# Fitting a minibinder to nucleoside 2-deoxyribosyltransferase

The surface this binder covers is mostly helical, with a few loop and strand residues at its edges, and it mixes aromatic, small and charged side chains. It belongs to a nucleoside 2-deoxyribosyltransferase from Alphaproteobacteria.

Target sequence: MKNRPTIYFAAPLFNDRERAFNTKVAHELERYAEVFLPQRDGELLSELIQNGMTASLAERRIFRADALAMRNSDLLVAILDGAHIDEAVAFEIGFACGLNCCCVGLQTDTRRALPSGNNPMIGQSLHRIFPELEALYDWVTCWSAEWFATNLRSTA

The starting minibinder, 66 residues long: SSRRDEIDALAERLMTFPVDEQRRFQQALARRAERAAAGEDDDDGGPFSRADLKRLAKRLLEHLMQ

Backbone model:
């Protein structure tokens, strides 16, 4: 039986800066939730191939594992920073939204044009977009309090 | 009446957490209530009204000060 909410962490992970940022944020969220962090908890394509799996089988296995993690999540947290929103992050938002998983985003990157905002498919799939980490942390803290109220029993 | 009972039940569930986590819950809820009171128009669609947030934060603060 699940006694903590689960969060899928959707973020670009292509360099040390991104991976370190993702680790920091996931660690903070783990105060209240079990976090699936793909760079840590997912399987690595290069390792599967090195261990003898064909590329197509490795990719299928990775997709299935990540899809299952999203299907089992109560919340998706997306990192939208970058010159563009990462294409895997955009897919994950759409996939989770289609599963009725609540999705929220963090967007601290001021370089992307603000007058037009994000693509409406992405923007409308996200319940909230936070401009800074403290706002995200506060929101997730309140969200988790509600989750505990609705999913954990009080005993006298 | 039943909403107040729901909030009180939530407070009791949160009081089973370690003290440092209860403190984080209390501070986040209080900050959220203050933003709502200040008219910052942070209508995030969450399930808690301003009154709910105030009551929950107050219950946790009273517990933490024991």
């Amino acid at each position: 039986m699940k006694n903590r909410p689960t969060i899928y962490f959707a973020a670009p992970l292509f360099n040390d800066r991104e991976r370190a940022f993702n680790t920091k944020v996931a660690h903070e969220l783990e105060r209240y939730a079990e976090v699936f962090l793909p760079q840590r908890d997912g399987e690595l394509l290069s390792e599967l191939i090195q261990n003898g799996m064909t590329a197509s089988l490795a990719e299928r296995r990775i997709f299935r594992a990540d899809a299952l993690a999203m299907r089992n999540s109560d919340l998706l947290v997306a990192i939208l920073d970058g010159a563009h929103i990462d294409e895997a992050v955009a897919f994950e938002i759409g996939f989770a939204c289609g599963l009725n998983c609540c999705c929220v985003g963090l967007q601290t990157d001021t370089r992307r044009a603000l007058p037009s905002g994000n693509n409406p498919m992405i923007g409308q799939s996200l319940h909230r977009i936070f401009p800074e980490l403290e706002a995200l942390y506060d929101w997730v803290t309140c969200w988790s309090a509600e989750w505990f109220a609705t999913n954990l029993r009080s005993t006298a | 009446s039943s909403r107040r009972d729901e909030i009180d039940a939530l407070a009791e569930r949160l009081m089973t957490f370690p003290v440092d986590e209860q403190r984080r819950f209390q501070q986040a809820l209080a900050r959220r209530a203050e933003r709502a009171a200040a008219g910052e128009d942070d209508d995030d669609g969450g399930p808690f009204s301003r009154a709910d947030l105030k009551r929950l934060a107050k219950r946790l603060l009273e517990h933490l000060m024991q």

Every structure and outcome here comes from computer prediction rather than measurement. Each step mutates the running best, and its mutations carry forward only if the variant ranks higher.

## Step 1: Arg24Lys + Arg31Glu + Arg35Gln

As a result of Arg24Lys + Arg31Glu + Arg35Gln, predicted affinity toward the target drops. These arginines sit on the binder's second helix, and the mutations respectively keep, reverse and remove a positive charge. Neither the start nor the variant can be placed reliably on the target, so no contact explains the drop.

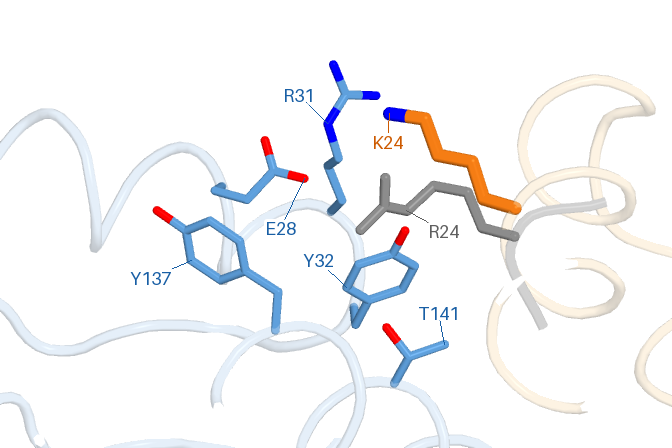
Arg24Lys, with the old side chain in gray, the new one in orange, and target residues Glu28, Arg31, Tyr32, Tyr137 and Thr141 in blue. Each close-up shows one of several predicted models, with close polar atoms joined by dashes; the text follows the consensus of the predictions, so the two can differ.

## Step 2: Phe25Ile + Ala38Asp

The Phe25Ile + Ala38Asp variant is predicted to bind less tightly than the running best. Helix 2 gives up an aromatic ring and acquires a negative charge. The binding geometry is still uncertain, and either change could be responsible.

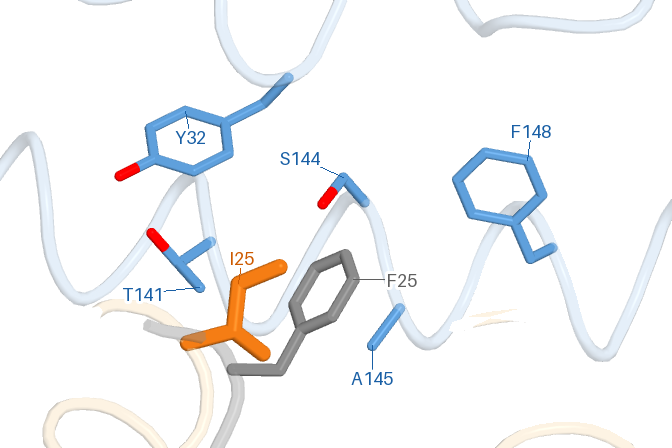
Phe25Ile with target residues Tyr32, Thr141, Ser144, Ala145 and Phe148.

## Step 3: Ala28His + Asp44Glu

With Ala28His + Asp44Glu included, the binder is expected to underperform the running best. A methyl group on helix 2 grows into a bulky polar ring, while an acidic loop residue lengthens by one carbon. There is no dependable model of the complex to interpret, and the start remains the running best.

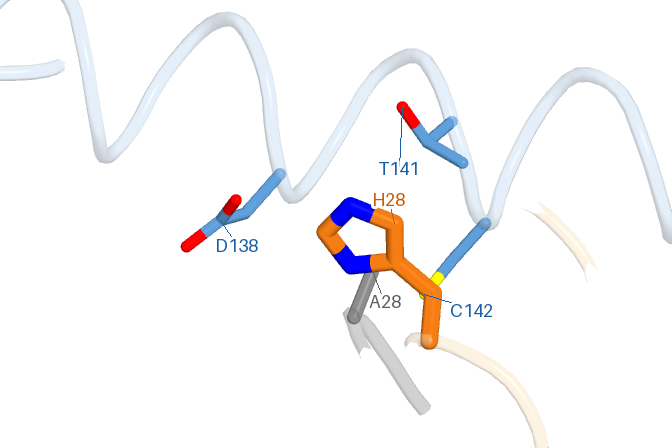
Ala28His with target residues Asp138, Thr141 and Cys142.

## Step 4: Asp5Glu + Leu29Phe + Asp44Glu

Modelled against the target, Asp5Glu + Leu29Phe + Asp44Glu shows a gain in affinity and becomes the running best. The binder now settles into a definite position, with Phe29 on helix 2 resting against the target's Cys142. Neither Glu5 on helix 1 nor Glu44 in the loop keeps a consistent contact. A broad ring suits cysteine's polarizable sulfur, which makes Phe29 a plausible contributor, though the three mutations are not tested separately.

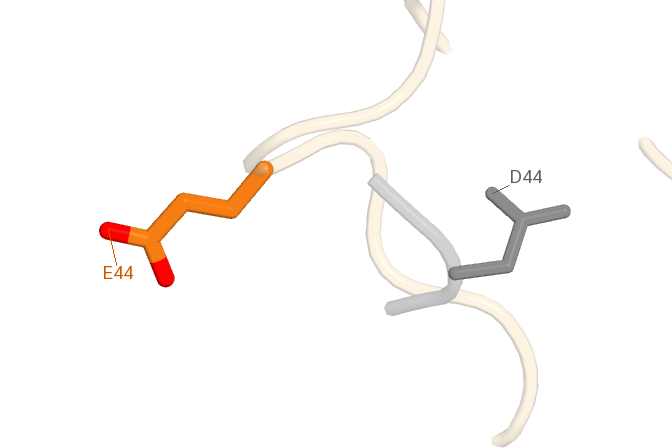
Asp44Glu, with the old binder laid onto the new pose and no target residue near enough to draw.

## Step 5: Ala28Gly

With Ala28Gly in place, predicted binding falls far below the running best. Ala28 nestles against the target's Asp138 and Thr141, and without its methyl group the binder's placement becomes uncertain. Glycine probably costs twice, leaving a gap at the interface and making helix 2 more flexible.

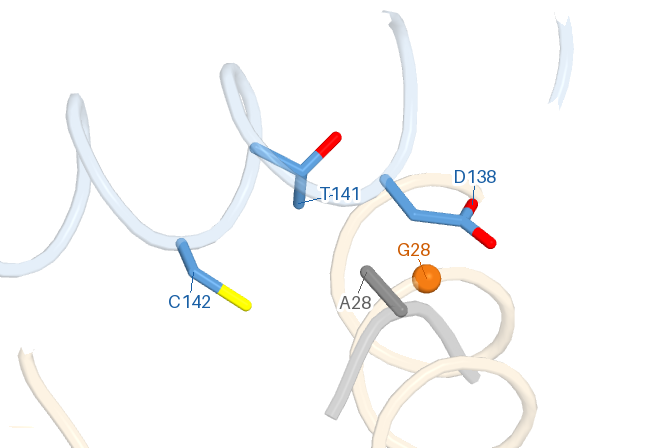
Ala28Gly with target residues Asp138, Thr141 and Cys142.

## Step 6: Glu21Thr

As a result of Glu21Thr, predicted affinity rises sharply, and the mutation carries forward. Glu21, early in helix 2, has no lasting partner, whereas threonine lies against the target's Arg31. An acid might seem the natural match for arginine, but a compact side chain apparently fits this spot better.

The interface also shifts elsewhere. The binder's Leu10 meets the target's Phe148, and its Arg13 hydrogen-bonds to the backbone of target Asn3. Binder Arg24 escapes the like charge of target Arg31. These changes seem to outweigh the costs: binder Leu14 and Arg24 leave target Ala145 and Tyr32 respectively, and binder Arg3 approaches the similarly charged target Arg153.

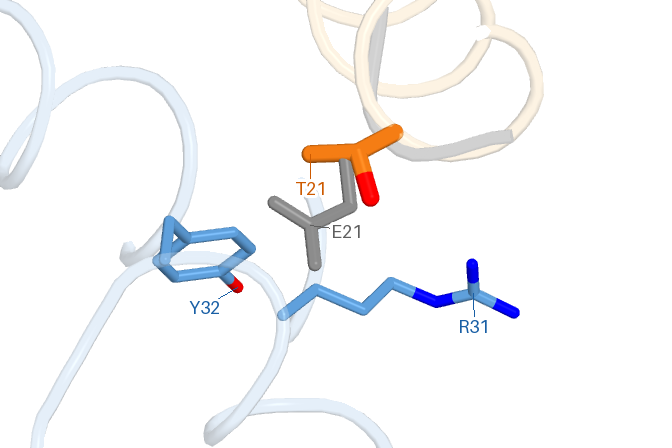
Glu21Thr with target residues Arg31 and Tyr32, the old binder laid onto the new pose.

## Step 7: Leu14Phe + Arg24His

The complex with the Leu14Phe + Arg24His variant is predicted to be far weaker than with the running best. Leu14 on helix 1 only grazes the target's Phe148, while Phe14 leans on target Ala145. Arg24 forms salt bridges to target Glu28 and Glu134 and lies against Tyr137. Histidine trades these for packing against target Arg31 and Tyr32 and a hydrogen bond to Thr141.

New salt bridges form to the target's Asp138 and Arg128, but the binder's Arg13 loses its hold on target Asn3 and Phe148. The two rings may push the binder into a poorer overall fit.

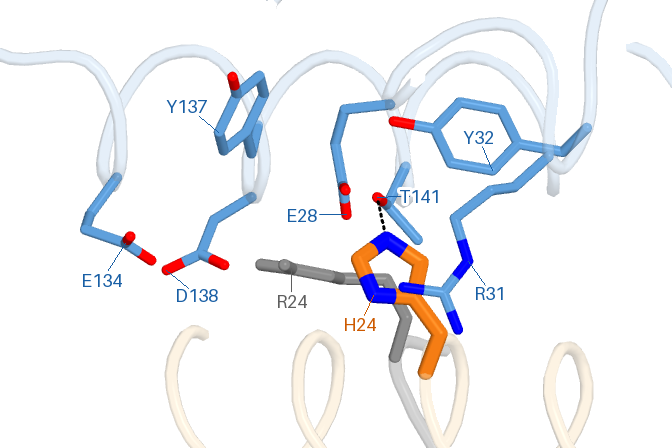
Arg24His with target residues including Glu28, Arg31, Tyr32, Glu134, Tyr137 and Thr141.

## Step 8: Glu6Gln

With Glu6Gln included, the binder is expected to track the running best closely. Glu6 on helix 1 forms a salt bridge with the target's Arg153, which neutral glutamine merely brushes. Meanwhile, binder Arg3 moves away from that arginine, and binder Arg13 reaches target Leu152. Either the bridge is worth little or these shifts offset its loss. Glu6 stays.

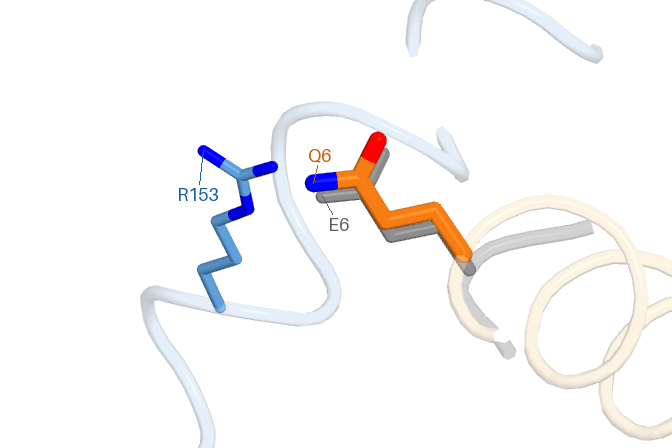
Glu6Gln with the target's Arg153.

## Step 9: Phe17Ile + Arg35Gly

Modelled against the target, Phe17Ile + Arg35Gly shows a large loss in affinity. Phe17, in the loop between helices 1 and 2, sits against the target's aromatic Tyr32 and Phe148, while Arg35 only skims target Asp138. The variant has no well-defined placement. Isoleucine may be too short to span those rings, and glycine may also loosen helix 2.

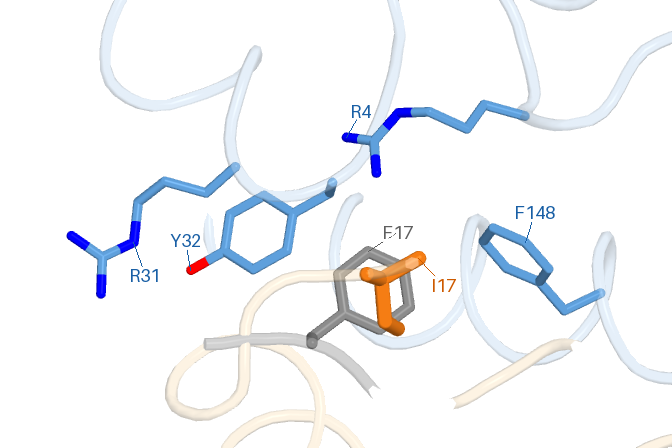
Phe17Ile with target residues Arg4, Arg31, Tyr32 and Phe148.

## Step 10: Arg13Leu + Glu44Gln

With Arg13Leu + Glu44Gln in place, the binder appears to match the running best in predicted affinity, so neither is kept. Leucine on helix 1 gives up the hydrogen bond to target Asn3, but retains contact with Phe148 and adds Leu152, perhaps an even trade. In the loop, Glu44 lightly touches target Arg128 and Trp139, and Gln44 just Arg128, so little seems to depend on that charge.

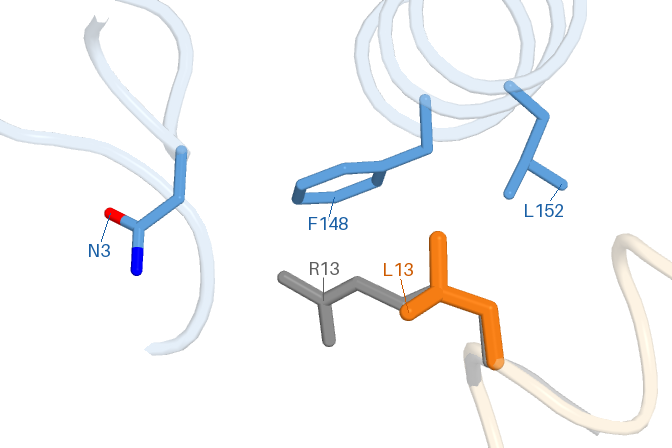
Arg13Leu with target residues Asn3, Phe148 and Leu152.

## Step 11: Phe25Ile + Glu44Asp

As a result of Phe25Ile + Glu44Asp, much of the predicted affinity is lost. Phe25 lies across the target's Tyr32, Thr141 and Ala145, whereas Glu44 is peripheral. The variant no longer docks convincingly. Replacing a flat ring with a smaller, branched side chain looks the likelier cause, although the shorter loop acid could contribute.

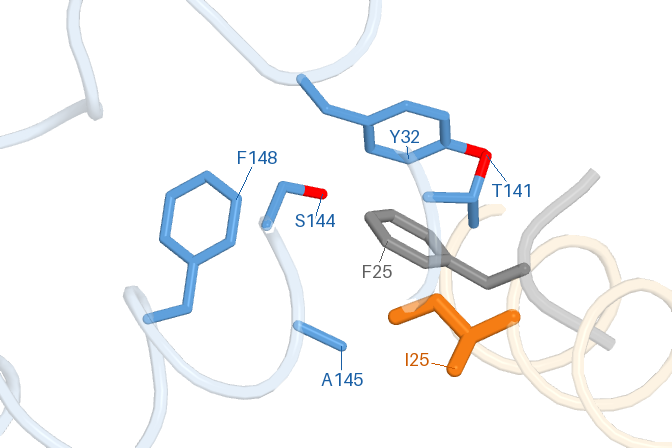
Phe25Ile among target residues Tyr32, Thr141, Ser144, Ala145 and Phe148.

## Step 12: Phe25Gly

The Phe25Gly variant is predicted to bind far less tightly than the running best. Here position 25 changes alone, and that is enough to leave the binder without a reliable position. Glycine offers nothing to cover the target's Tyr32, Thr141 and Ala145, and it supports helices poorly. Since both isoleucine variants also rank lower, the ring itself probably matters.

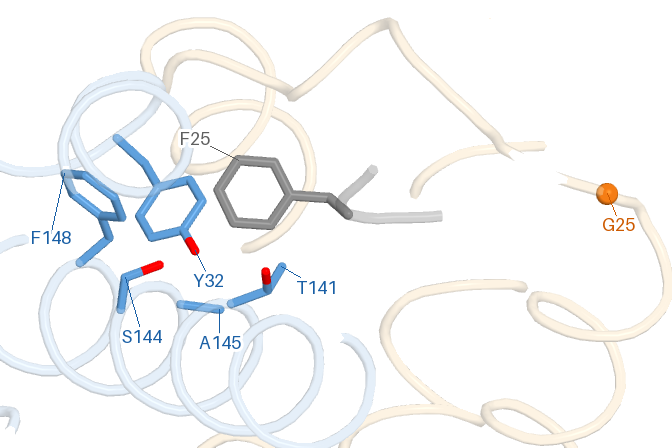
Phe25Gly, laid onto the earlier design's pose, with target residues including Tyr32, Thr141 and Ala145.

## Step 13: Glu6Trp + Leu14Lys

With Glu6Trp + Leu14Lys included, the binder is expected to fall well short of the running best. Both sit on helix 1, where Glu6 pairs with target Arg153 and Leu14 lies at the edge of target Phe148. The variant's contacts cannot be read with confidence. Step 8 suggests the salt bridge is dispensable, which points toward tryptophan's bulk or lysine's charge beside a nonpolar patch.

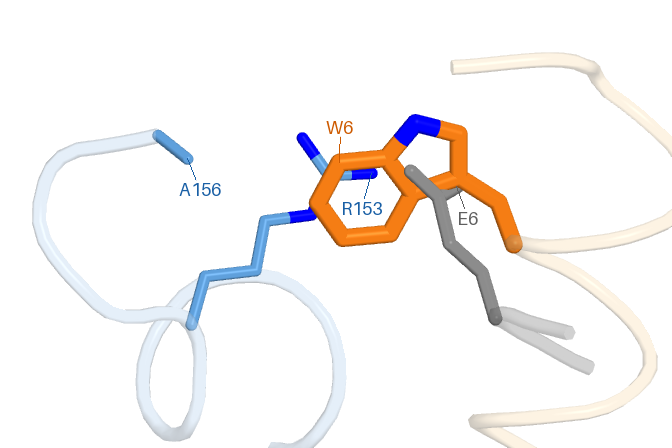
Glu6Trp with target residues Arg153 and Ala156.

## Step 14: Arg13Gln + Ala28Gln + Arg31His

Modelled against the target, Arg13Gln + Ala28Gln + Arg31His shows a steep loss in affinity. Gln13 stays on target Phe148 but drops the hydrogen bond to Asn3. Gln28 keeps alanine's contacts, adding a hydrogen bond to target Asp138 and packing against Cys142. The binder's Arg31 forms a salt bridge with that same aspartate, whereas His31 finds no stable partner.

Elsewhere, binder Arg24 loses its bridge to target Glu28, while binder Thr21 and Phe48 pick up target Tyr32 and Ala149 respectively. New contacts evidently don't guarantee a better design: the lost charge pairs, or crowding at position 28, may outweigh them.

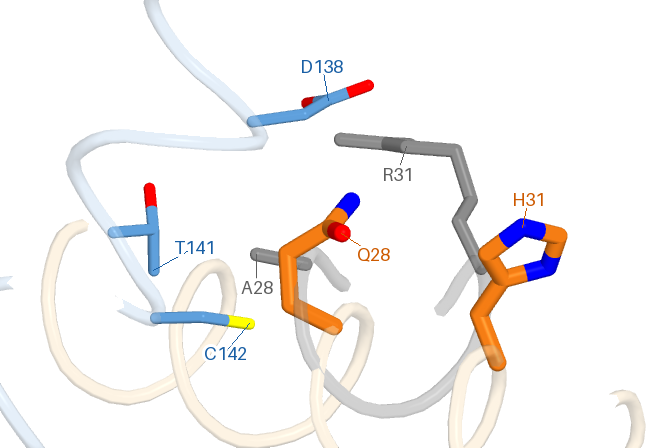
Ala28Gln + Arg31His with target residues Asp138, Thr141 and Cys142.

## Step 15: Phe29Asp

With Phe29Asp in place, predicted binding trails the running best by a wide margin. Phe29 covers the target's Cys142 and Ala145, and the aspartate variant finds no clear binding position. A short, charged side chain would have to shed water against these nonpolar residues, and the target's nearby Asp138 may repel it too.

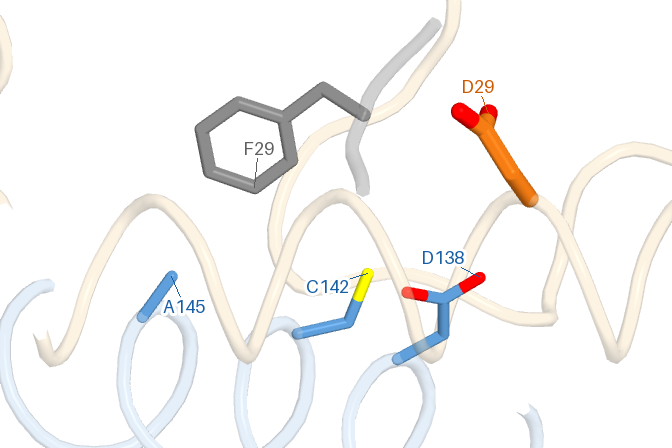
Phe29Asp, laid onto the earlier design's pose, with target residues Asp138, Cys142 and Ala145.

## Step 16: Phe25Tyr + Arg35Tyr + Phe48Lys

As a result of Phe25Tyr + Arg35Tyr + Phe48Lys, predicted affinity drops heavily. The variant's placement is uncertain, so only the old contacts offer clues. Phe25's site among target Tyr32, Thr141 and Ala145 may lack room for a hydroxyl. Phe48, in the binder's loop, rests on target Ala145 and Glu146, where lysine could pair with the acid but would sacrifice the ring's packing. Arg35 hardly reaches target Asp138, though its replacement cannot be cleared of blame.

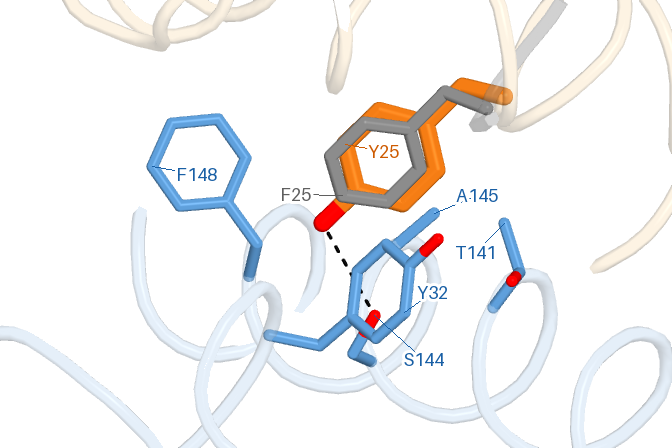
Phe25Tyr with target residues Tyr32, Thr141, Ser144, Ala145 and Phe148.

## Step 17: Leu14Pro + Phe17Asn

The Leu14Pro + Phe17Asn variant is predicted to bind much less tightly than the running best. Leu14 makes only glancing contact with target Phe148, but proline lacks a backbone amide hydrogen and may distort helix 1. Small, polar asparagine is also an unlikely substitute for Phe17 against target Tyr32 and Phe148. No trustworthy arrangement of the complex emerges.

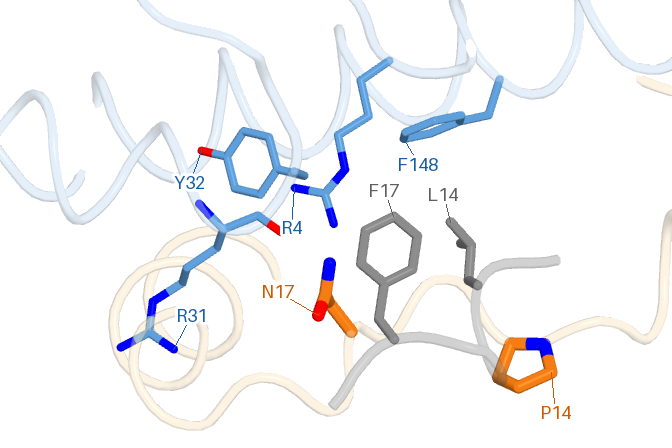
Leu14Pro + Phe17Asn, laid onto the earlier design's pose, with target residues Arg4, Arg31, Tyr32 and Phe148.

## Step 18: Arg24Gln

With Arg24Gln included, the binder is expected to keep pace with the running best, which stays unchanged. Arginine's salt bridges to target Glu28 and Glu134, and its contact with Tyr137, give way to hydrogen bonds with target Glu28, Arg31 and Thr141. A flexible, neutral polar side chain apparently serves as well as the charge. Losing that charge is therefore unlikely to explain step 7 by itself.

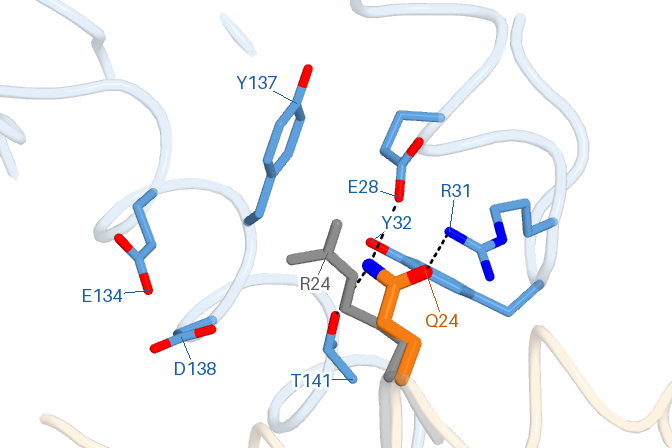
Arg24Gln with target residues including Glu28, Arg31, Glu134, Tyr137 and Thr141.

## Step 19: Ala36Met + Pro47Ile

Modelled against the target, Ala36Met + Pro47Ile shows a gain in affinity and becomes the running best. Position 36 on helix 2 has no persistent target contact before or after. In the loop, Ile47 lies against the target's Glu146 as proline does, and adds a backbone hydrogen bond to it, plausibly through the amide hydrogen that proline lacks.

Nearby, binder Asp43 now hydrogen-bonds to target His127 and meets Trp139, although it also nears the like charge of Glu146. A better-seated loop could explain the gain, but neither mutation is tested alone.

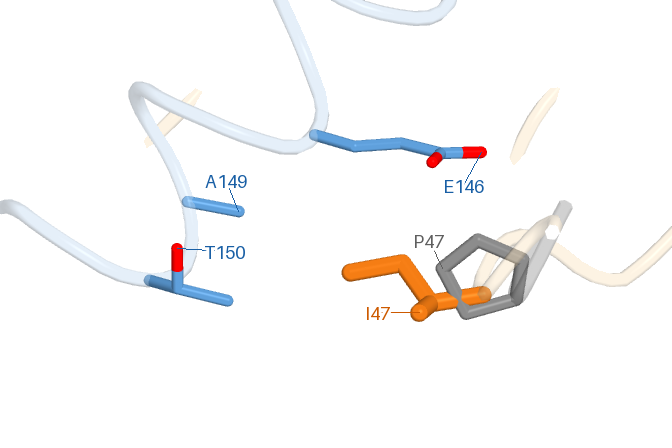
Pro47Ile with target residues Glu146, Ala149 and Thr150.

## The highest-ranked design

The best design overall is the start with Asp5Glu + Glu21Thr + Leu29Phe + Ala36Met + Asp44Glu + Pro47Ile. It is predicted to bind far better than the start, with a confidently modelled interface.

Its sequence: SSRREEIDALAERLMTFPVDTQRRFQQAFARRAERMAAGEDDDEGGIFSRADLKRLAKRLLEHLMQ

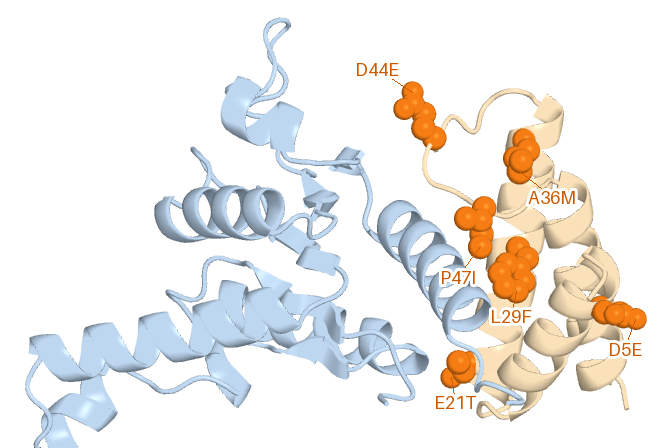
The whole final complex, with the target in pale blue, the binder in pale orange and side chains that differ from the start as orange spheres.

## What this target wants from a binder

The predictions favor an aromatic center. On the binder, Phe25 covers target Tyr32, Thr141 and Ala145, and Phe29 covers target Cys142 and Ala145. From the loops, Phe17 meets target Tyr32 and Phe148, and Phe48 meets target Ala145, Glu146 and Ala149. The evidence is firmest at positions 25 and 29, where single mutations cause large predicted losses. Between them, alanine fares best of the residues tried at 28.

Around that center, they favor a compact threonine at binder position 21, a flexible polar residue such as arginine or glutamine at 24, and arginine or leucine at 13. Binder Arg31 and Arg32 complement the target's acidic Glu134, Asp138 and Glu146, and a loop backbone able to hydrogen-bond at position 47 appears useful. The charges at binder positions 6 and 44 seem optional.

The predictions argue against glycine on the contact face of helix 2, proline within helix 1, charges on the nonpolar patch, and smaller or more polar replacements for the interface phenylalanines, though several of these warnings rest on mutations tested only in combination.